# Substitutions in a nanobody against an OmpR/PhoB-type domain

The target was an OmpR/PhoB-type domain-containing protein from Moritella, and the sequence used may represent just one of its domains.

Target sequence: MQLGNDTLERKSLLEEFVVEIDGKIISSKTKVVLDAETGLMLTIISRPQRNIINVLYNNAGIIFSKKDIKEIGWPGRVVSNSSVVVAISEIRSVIGNNRIITISGEGYLFNSLL

The starting binder was a nanobody of 120 residues: QLQLVESGGGLVQPGGSLRLSCEASGFILSIQVIGWYRQAPGKQRELVAYIFSKSRIDYADSVKGRFTISRDNAKNTVYLQMNSLRPEDTAIYYCAKVGPNFRSGGPGYWGKGTPVTVSS

Numbering runs sequentially along each chain and follows no antibody scheme. The site on the target combined helical residues (L8, S12, N54, V55, N58, D68, E71, I72) with loop residues (E15 and N59 through F64), offering nonpolar surface, backbone groups and several acidic side chains.

All structures and outcomes here were computed, and none was measured. Each round altered the baseline, meaning the leading design at that point. Substituted residues always belong to the binder.

## Round 1: S55→E, G99→S and P100→Y

S55 in CDR2 grazed target K67, while in CDR3, G99 grazed target I62 and P100 rested on target G61. With glutamate, serine and tyrosine in their places, the variant was predicted to bind worse. It could not be placed reliably on the target, and no single substitution could be blamed.

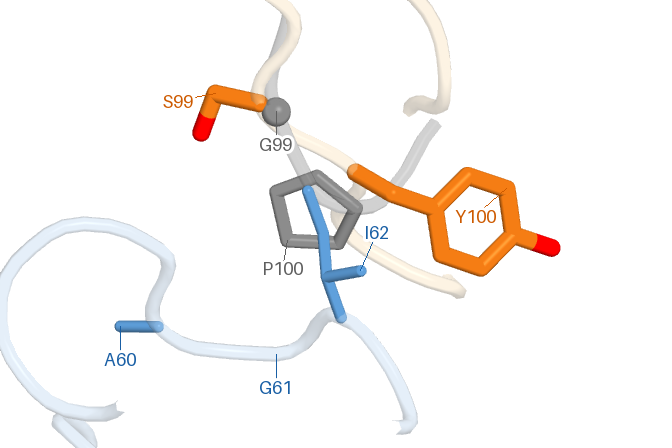
P100→Y and G99→S are laid onto the earlier pose near target A60, G61 and I62, with old side chains gray, new ones orange and target residues blue. These views use one predicted model apiece and draw its polar contacts as dashes; the discussion ignores those that don't recur across predictions.

## Round 2: F52→E and K97→E

Glutamate replaced both F52, which lay against target V55, F64 and I72, and K97, which hydrogen-bonded to the backbone of target N58. The pair was predicted to weaken binding, and the pose became uncertain. A carboxylate is costly to bury in a nonpolar patch and cannot donate lysine's hydrogen bond, so either change could have hurt.

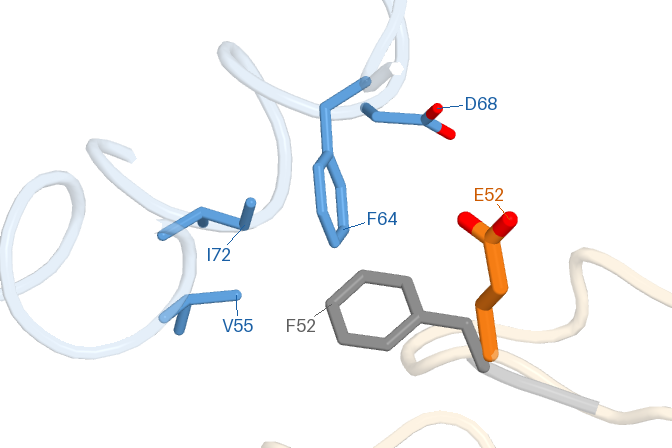
F52→E is overlaid on the earlier pose beside target V55, F64, D68 and I72.

## Round 3: P100→A

P100, whose ring met target G61, became alanine. This design was inferior by the score and had no dependable pose. Glycine leaves its backbone open to close approach, and proline may have covered that surface while stiffening CDR3.

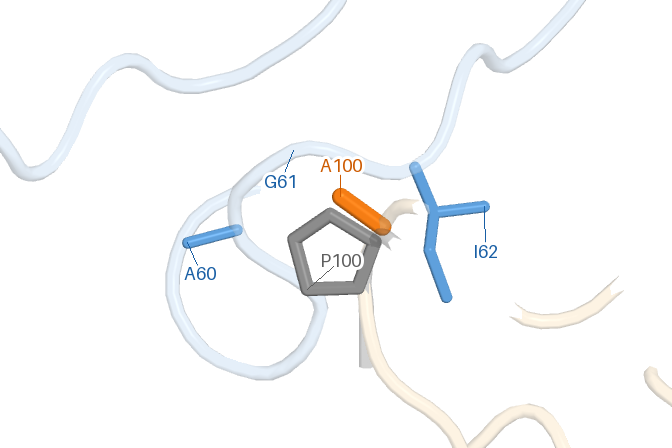
P100→A is shown with target A60, G61 and I62.

## Round 4: F52→L and P100→G

Leucine replaced F52 at the target's V55, F64 and I72 patch, and glycine replaced P100 opposite target G61. The combination was predicted to be harmful, and its contacts could not be assigned. Lost aromatic surface, a looser CDR3 or both may have been responsible.

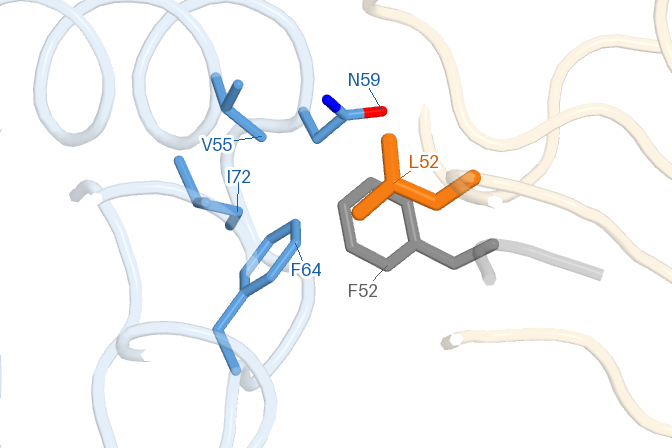
F52→L appears among target V55, N59, F64 and I72.

## Round 5: S104→E

S104 in CDR3, which had no consistent contact with the target, became glutamate. The variant was predicted to bind better and replaced the starting design as the baseline. E104 found no steady partner either, so the contacts did not explain the gain.

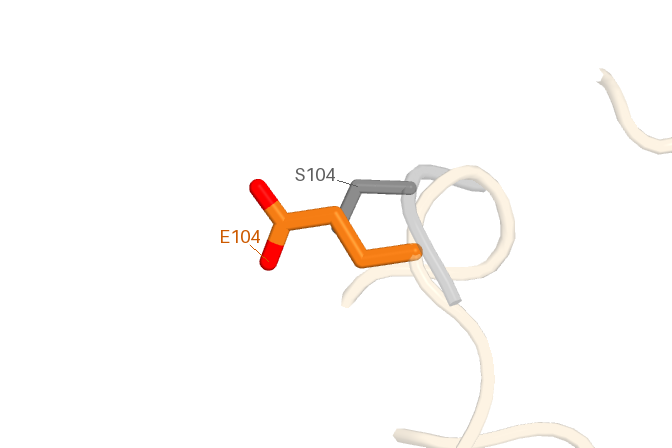
S104→E is shown with the old binder laid onto the new pose and no target residue near enough to draw.

## Round 6: I31→S and S53→T

I31 in CDR1, nestled against target V55 and N58 with a backbone hydrogen bond to target N59, became serine. S53, hydrogen-bonded to target E71, became threonine. Predicted binding was far worse, and no trustworthy pose emerged. Lost packing at position 31 or crowding at 53 could have accounted for it.

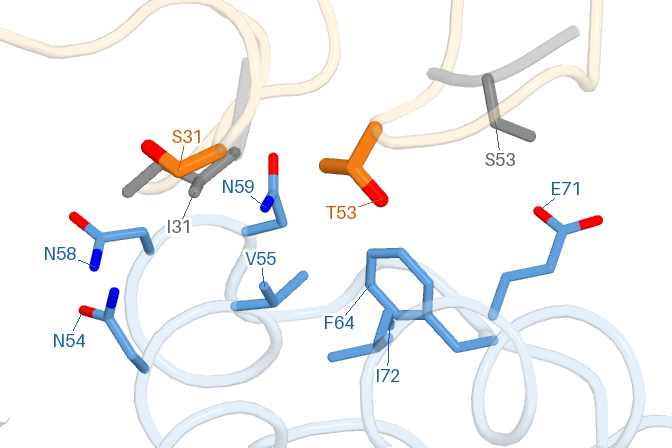
I31→S and S53→T are laid onto the earlier pose near target V55, N58, N59 and E71.

## Round 7: S55→V

In this baseline S55 hydrogen-bonded to target E71. Exchanging it for valine was predicted to weaken binding. The new contacts were uncertain, but valine has no hydroxyl, and losing that bond may have mattered in this background.

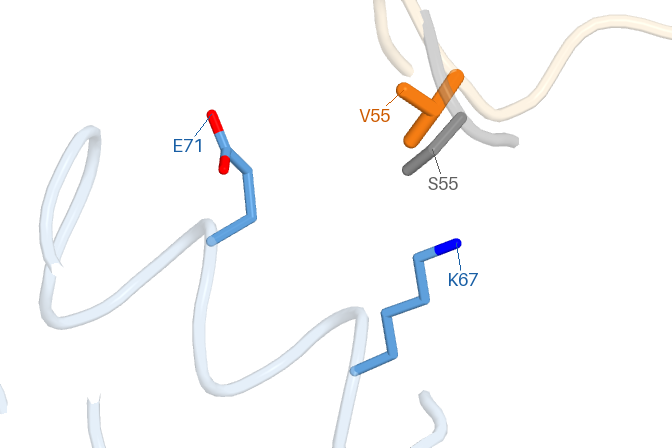
S55→V is drawn beside target K67 and E71.

## Round 8: F52→L and G106→A

F52, seated on target V55, F64 and I72, became leucine, and G106, which had no stable contact, became alanine. The result was far inferior by the score, with no reliable placement. Every variant lacking F52 had lost ground, suggesting that its broad ring suited the patch, although it was never changed alone.

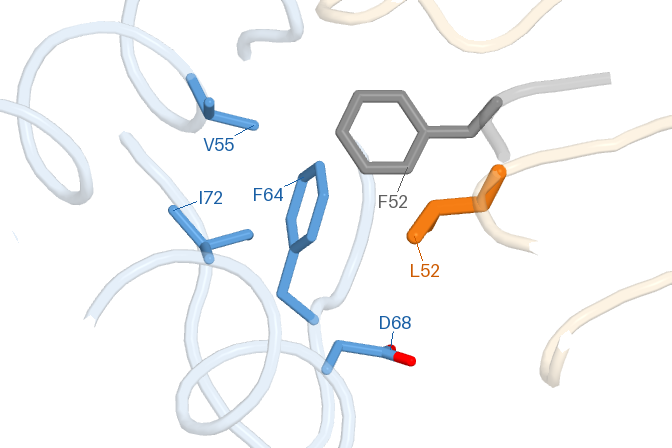
F52→L is shown against target V55, F64, D68 and I72.

## Round 9: I31→S

Serine alone replaced I31, the neighbor of target V55 and N58. It was predicted to be very harmful, and the pose was unresolved. A large loss therefore did not require the S53→T of round 6. Serine was probably too small and polar to cover target V55.

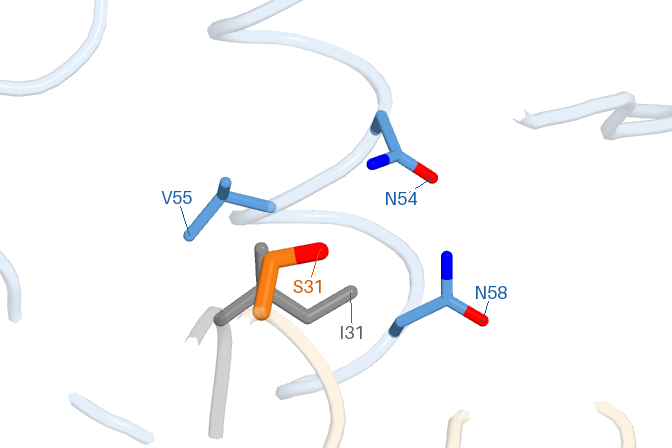
I31→S appears with target N54, V55 and N58.

## Round 10: S53→F, K54→T and S55→A

S53 and S55 both hydrogen-bonded to target E71, while K54 had no lasting partner. Rewriting positions 53 to 55 as phenylalanine, threonine and alanine was predicted to weaken binding greatly. No clear pose resulted. Removing both hydroxyls and adding a bulky ring were plausible causes.

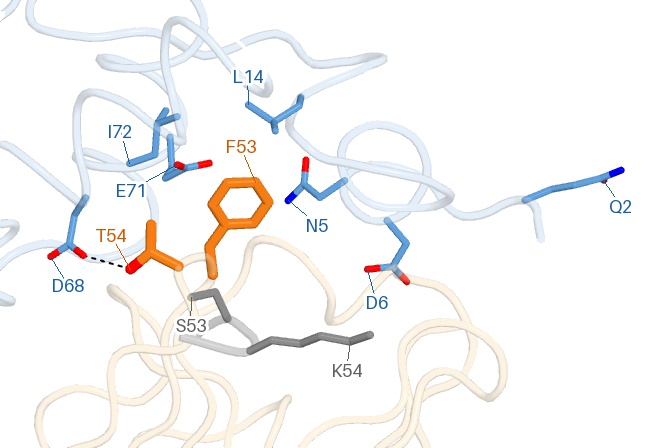
S53→F and K54→T are shown with target residues including L14, D68, E71 and I72.

## Round 11: I31→D

Aspartate took the place of I31 against target V55 and N58. The variant was predicted to bind far worse and could not be positioned with confidence. Both a neutral polar residue and a charged one had now fared badly here, pointing to a need for nonpolar bulk.

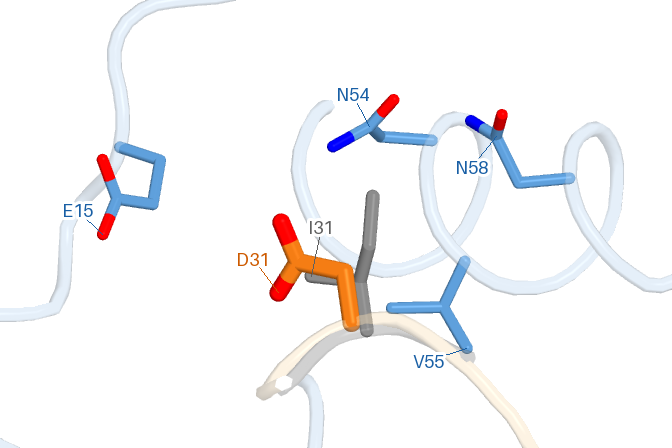
I31→D is overlaid on the earlier pose near target E15, N54, V55 and N58.

## Round 12: Q32→L, S55→V and F102→Y

Q32 brushed target N58 and N59, S55 hydrogen-bonded to target E71, and F102 leaned on target I62. With leucine, valine and tyrosine at these positions, the design was predicted to bind far better and became the baseline, retaining E104.

L32 now sat against target N58. V55 only skimmed target K67 and E71, Y102 had no steady contact, and binder V33 lost its packing with target I62. The closer fit of leucine was a plausible source of the gain, especially as S55→V alone had been unfavorable in round 7, but its contribution was not isolated.

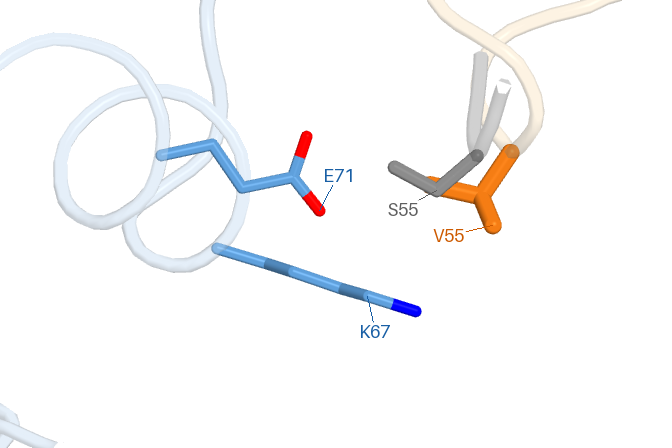
S55→V is shown near target K67 and E71.

## Round 13: I31→S and P100→A

Serine replaced I31 at target V55 and N58, and alanine replaced P100 at target G61. By the score, this was far inferior to the new baseline. S31 kept the backbone hydrogen bond to target N59 but lost the packing, and A100 merely brushed target A60. The backbone bond apparently could not compensate for the missing side-chain surface.

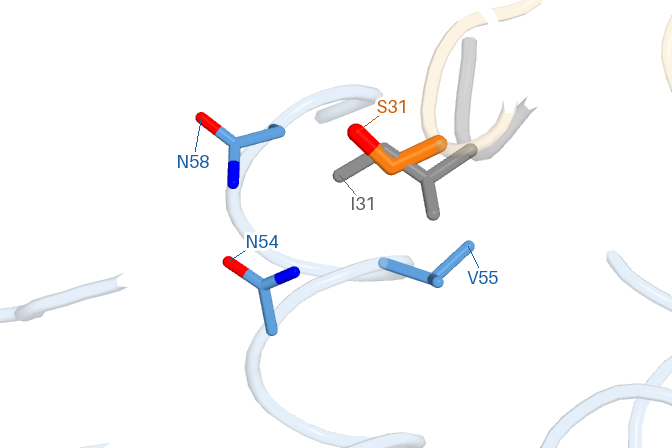
I31→S is drawn next to target N54, V55 and N58.

## Round 14: I31→S, S53→T and P100→A

The same substitutions opposite target V55, N58 and G61 were joined by threonine at S53, which now touched target E71 only lightly. The set was predicted to be very harmful. No credible pose remained, and threonine gave no sign of offsetting the likely loss of packing.

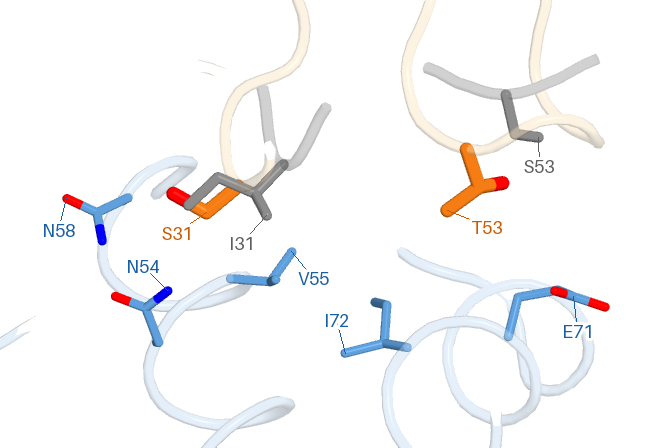
I31→S and S53→T appear with target N54, V55, N58, E71 and I72.

## Round 15: G26→D, L32→M and Y102→F

L32, lying against target N58, became methionine. G26 and Y102, neither in steady contact, became aspartate and phenylalanine. The variant was predicted to bind worse. M32 still met target N58, F102 regained target I62 and D26 had no regular partner, so the contacts left the decline unexplained.

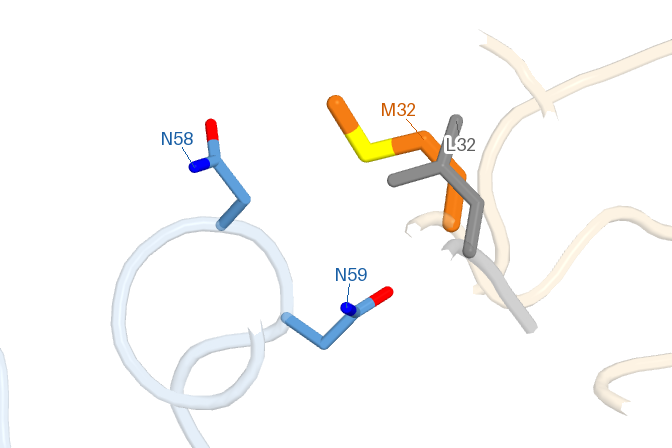
L32→M is shown beside target N58 and N59.

## Round 16: P100→A

P100, still resting on target G61, was changed to alanine on its own. As in round 3, this was predicted to weaken binding. A100 made no persistent contact, supporting the idea that the proline ring held this part of CDR3 against the target loop.

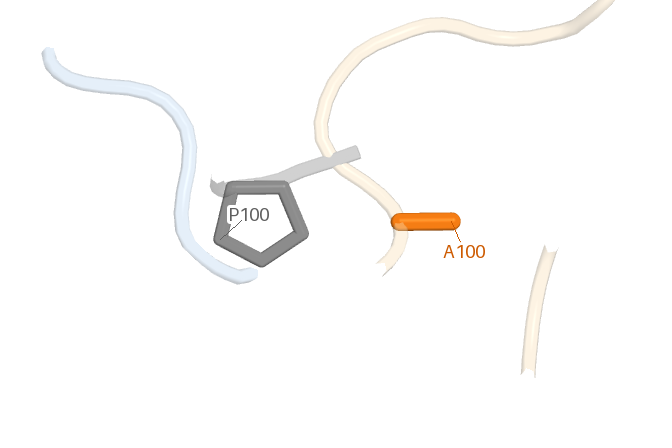
P100→A is shown with the old binder laid onto the new pose and no target residue within drawing range.

## Round 17: I28→S and V55→A

I28 in CDR1 lay against target L14, and binder V55 skimmed target K67 and E71. Changing them to serine and alanine was predicted to be helpful, and both were carried into the baseline. S28 hydrogen-bonded to target E15, while A55 only grazed target E71. The hydroxyl may have suited this acidic neighbor, though the smaller residue at binder position 55 could also have contributed.

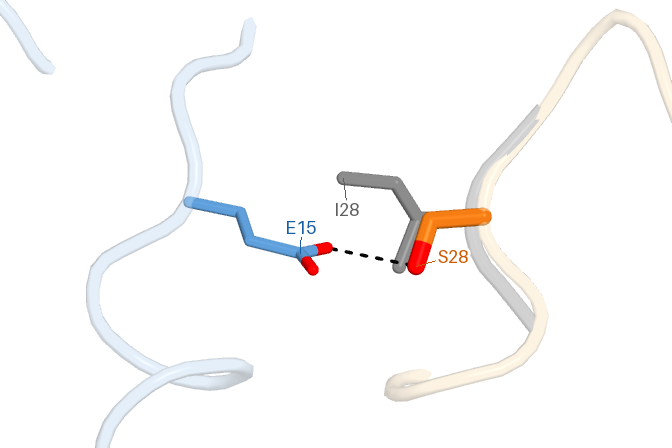
I28→S appears near target E15, with the old binder laid onto the new pose.

## Round 18: L32→N and S53→F

Asparagine replaced L32 at target N58, and phenylalanine replaced S53, which lightly touched target E71. Predicted binding fell sharply.

The pose shifted, leaving N32 in faint contact with target N58 and N59 and taking binder F27 off target N58. F53 reached target I72, and binder V33 and V98 settled on target I62. These new nonpolar contacts apparently did not repay the loss around target N58.

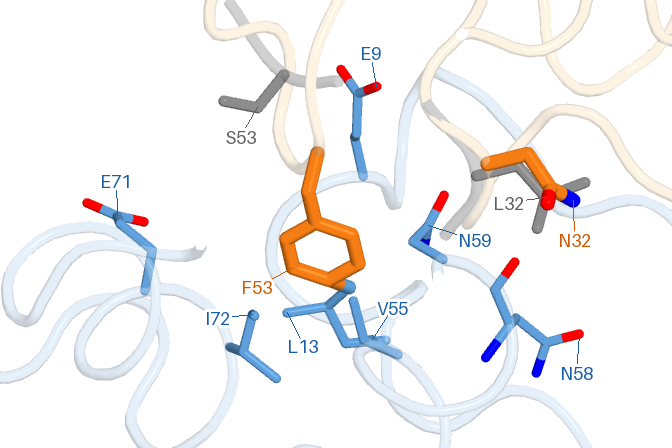
S53→F and L32→N are drawn with target residues including V55, N58, N59, E71 and I72.

## Round 19: V33→M and R56→L

V33, which fitted against target N59 and F64 and made a backbone hydrogen bond to the former, became methionine. R56, which formed a salt bridge with target D68 and a hydrogen bond to the backbone of target I63, became leucine. The variant was predicted to bind far worse.

In a shifted pose, M33 kept the backbone bond but lay on target I62, and L56 scarcely reached target D68. Leucine can supply neither of arginine's polar interactions, a likely cost, although the longer methionine may also have displaced the binder.

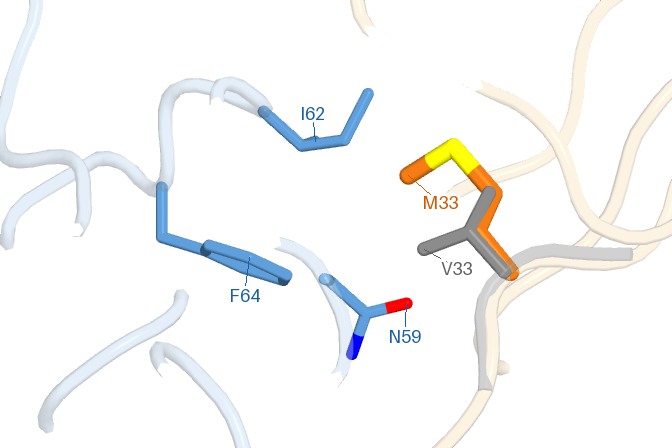
V33→M is shown with target N59, I62 and F64.

## The resulting design

The best design came from round 17 and was far superior to the start by the score. It carried I28→S, Q32→L, S55→A, F102→Y and S104→E, and its interface was predicted with confidence.

Final sequence: QLQLVESGGGLVQPGGSLRLSCEASGFSLSILVIGWYRQAPGKQRELVAYIFSKARIDYADSVKGRFTISRDNAKNTVYLQMNSLRPEDTAIYYCAKVGPNYREGGPGYWGKGTPVTVSS

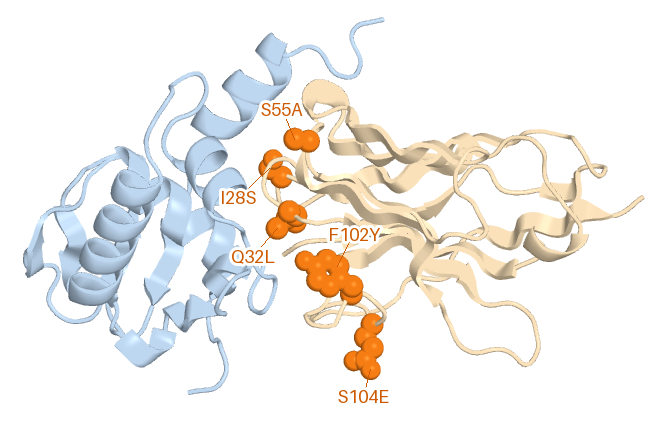
The whole final complex is shown with the target pale blue, the binder pale orange and side chains that differ from the start as orange spheres.

## What this target wants from a binder

The predictions favored nonpolar CDR1 side chains around target V55, N58 and N59. The evidence was strongest for isoleucine at binder position 31. Binder F27, L32 and V33 added packing, and I31 and V33 made backbone hydrogen bonds to target N59. Proline at binder position 100, opposite target G61, was also supported by single substitutions.

In CDR2, the predictions favored aromatic F52 over target V55, F64 and I72, and positively charged R56 beside target I63 and D68, though both were tested only in combinations. Further hydrogen bonds joined binder S28, N73 and K97 to target E15, S12 and the N58 backbone, respectively. Binder Y102 lay on target I62 in the final model, but had not done so steadily before.

The predictions disfavored serine or aspartate at binder position 31, alanine at 100, and the combinations that removed F52 or R56 or enlarged S53. Binder position 55 was less clear-cut, with serine, valine and alanine each serving in a baseline. Overall, they favored preserving the fit around target N58 over gaining nonpolar contacts elsewhere at its expense.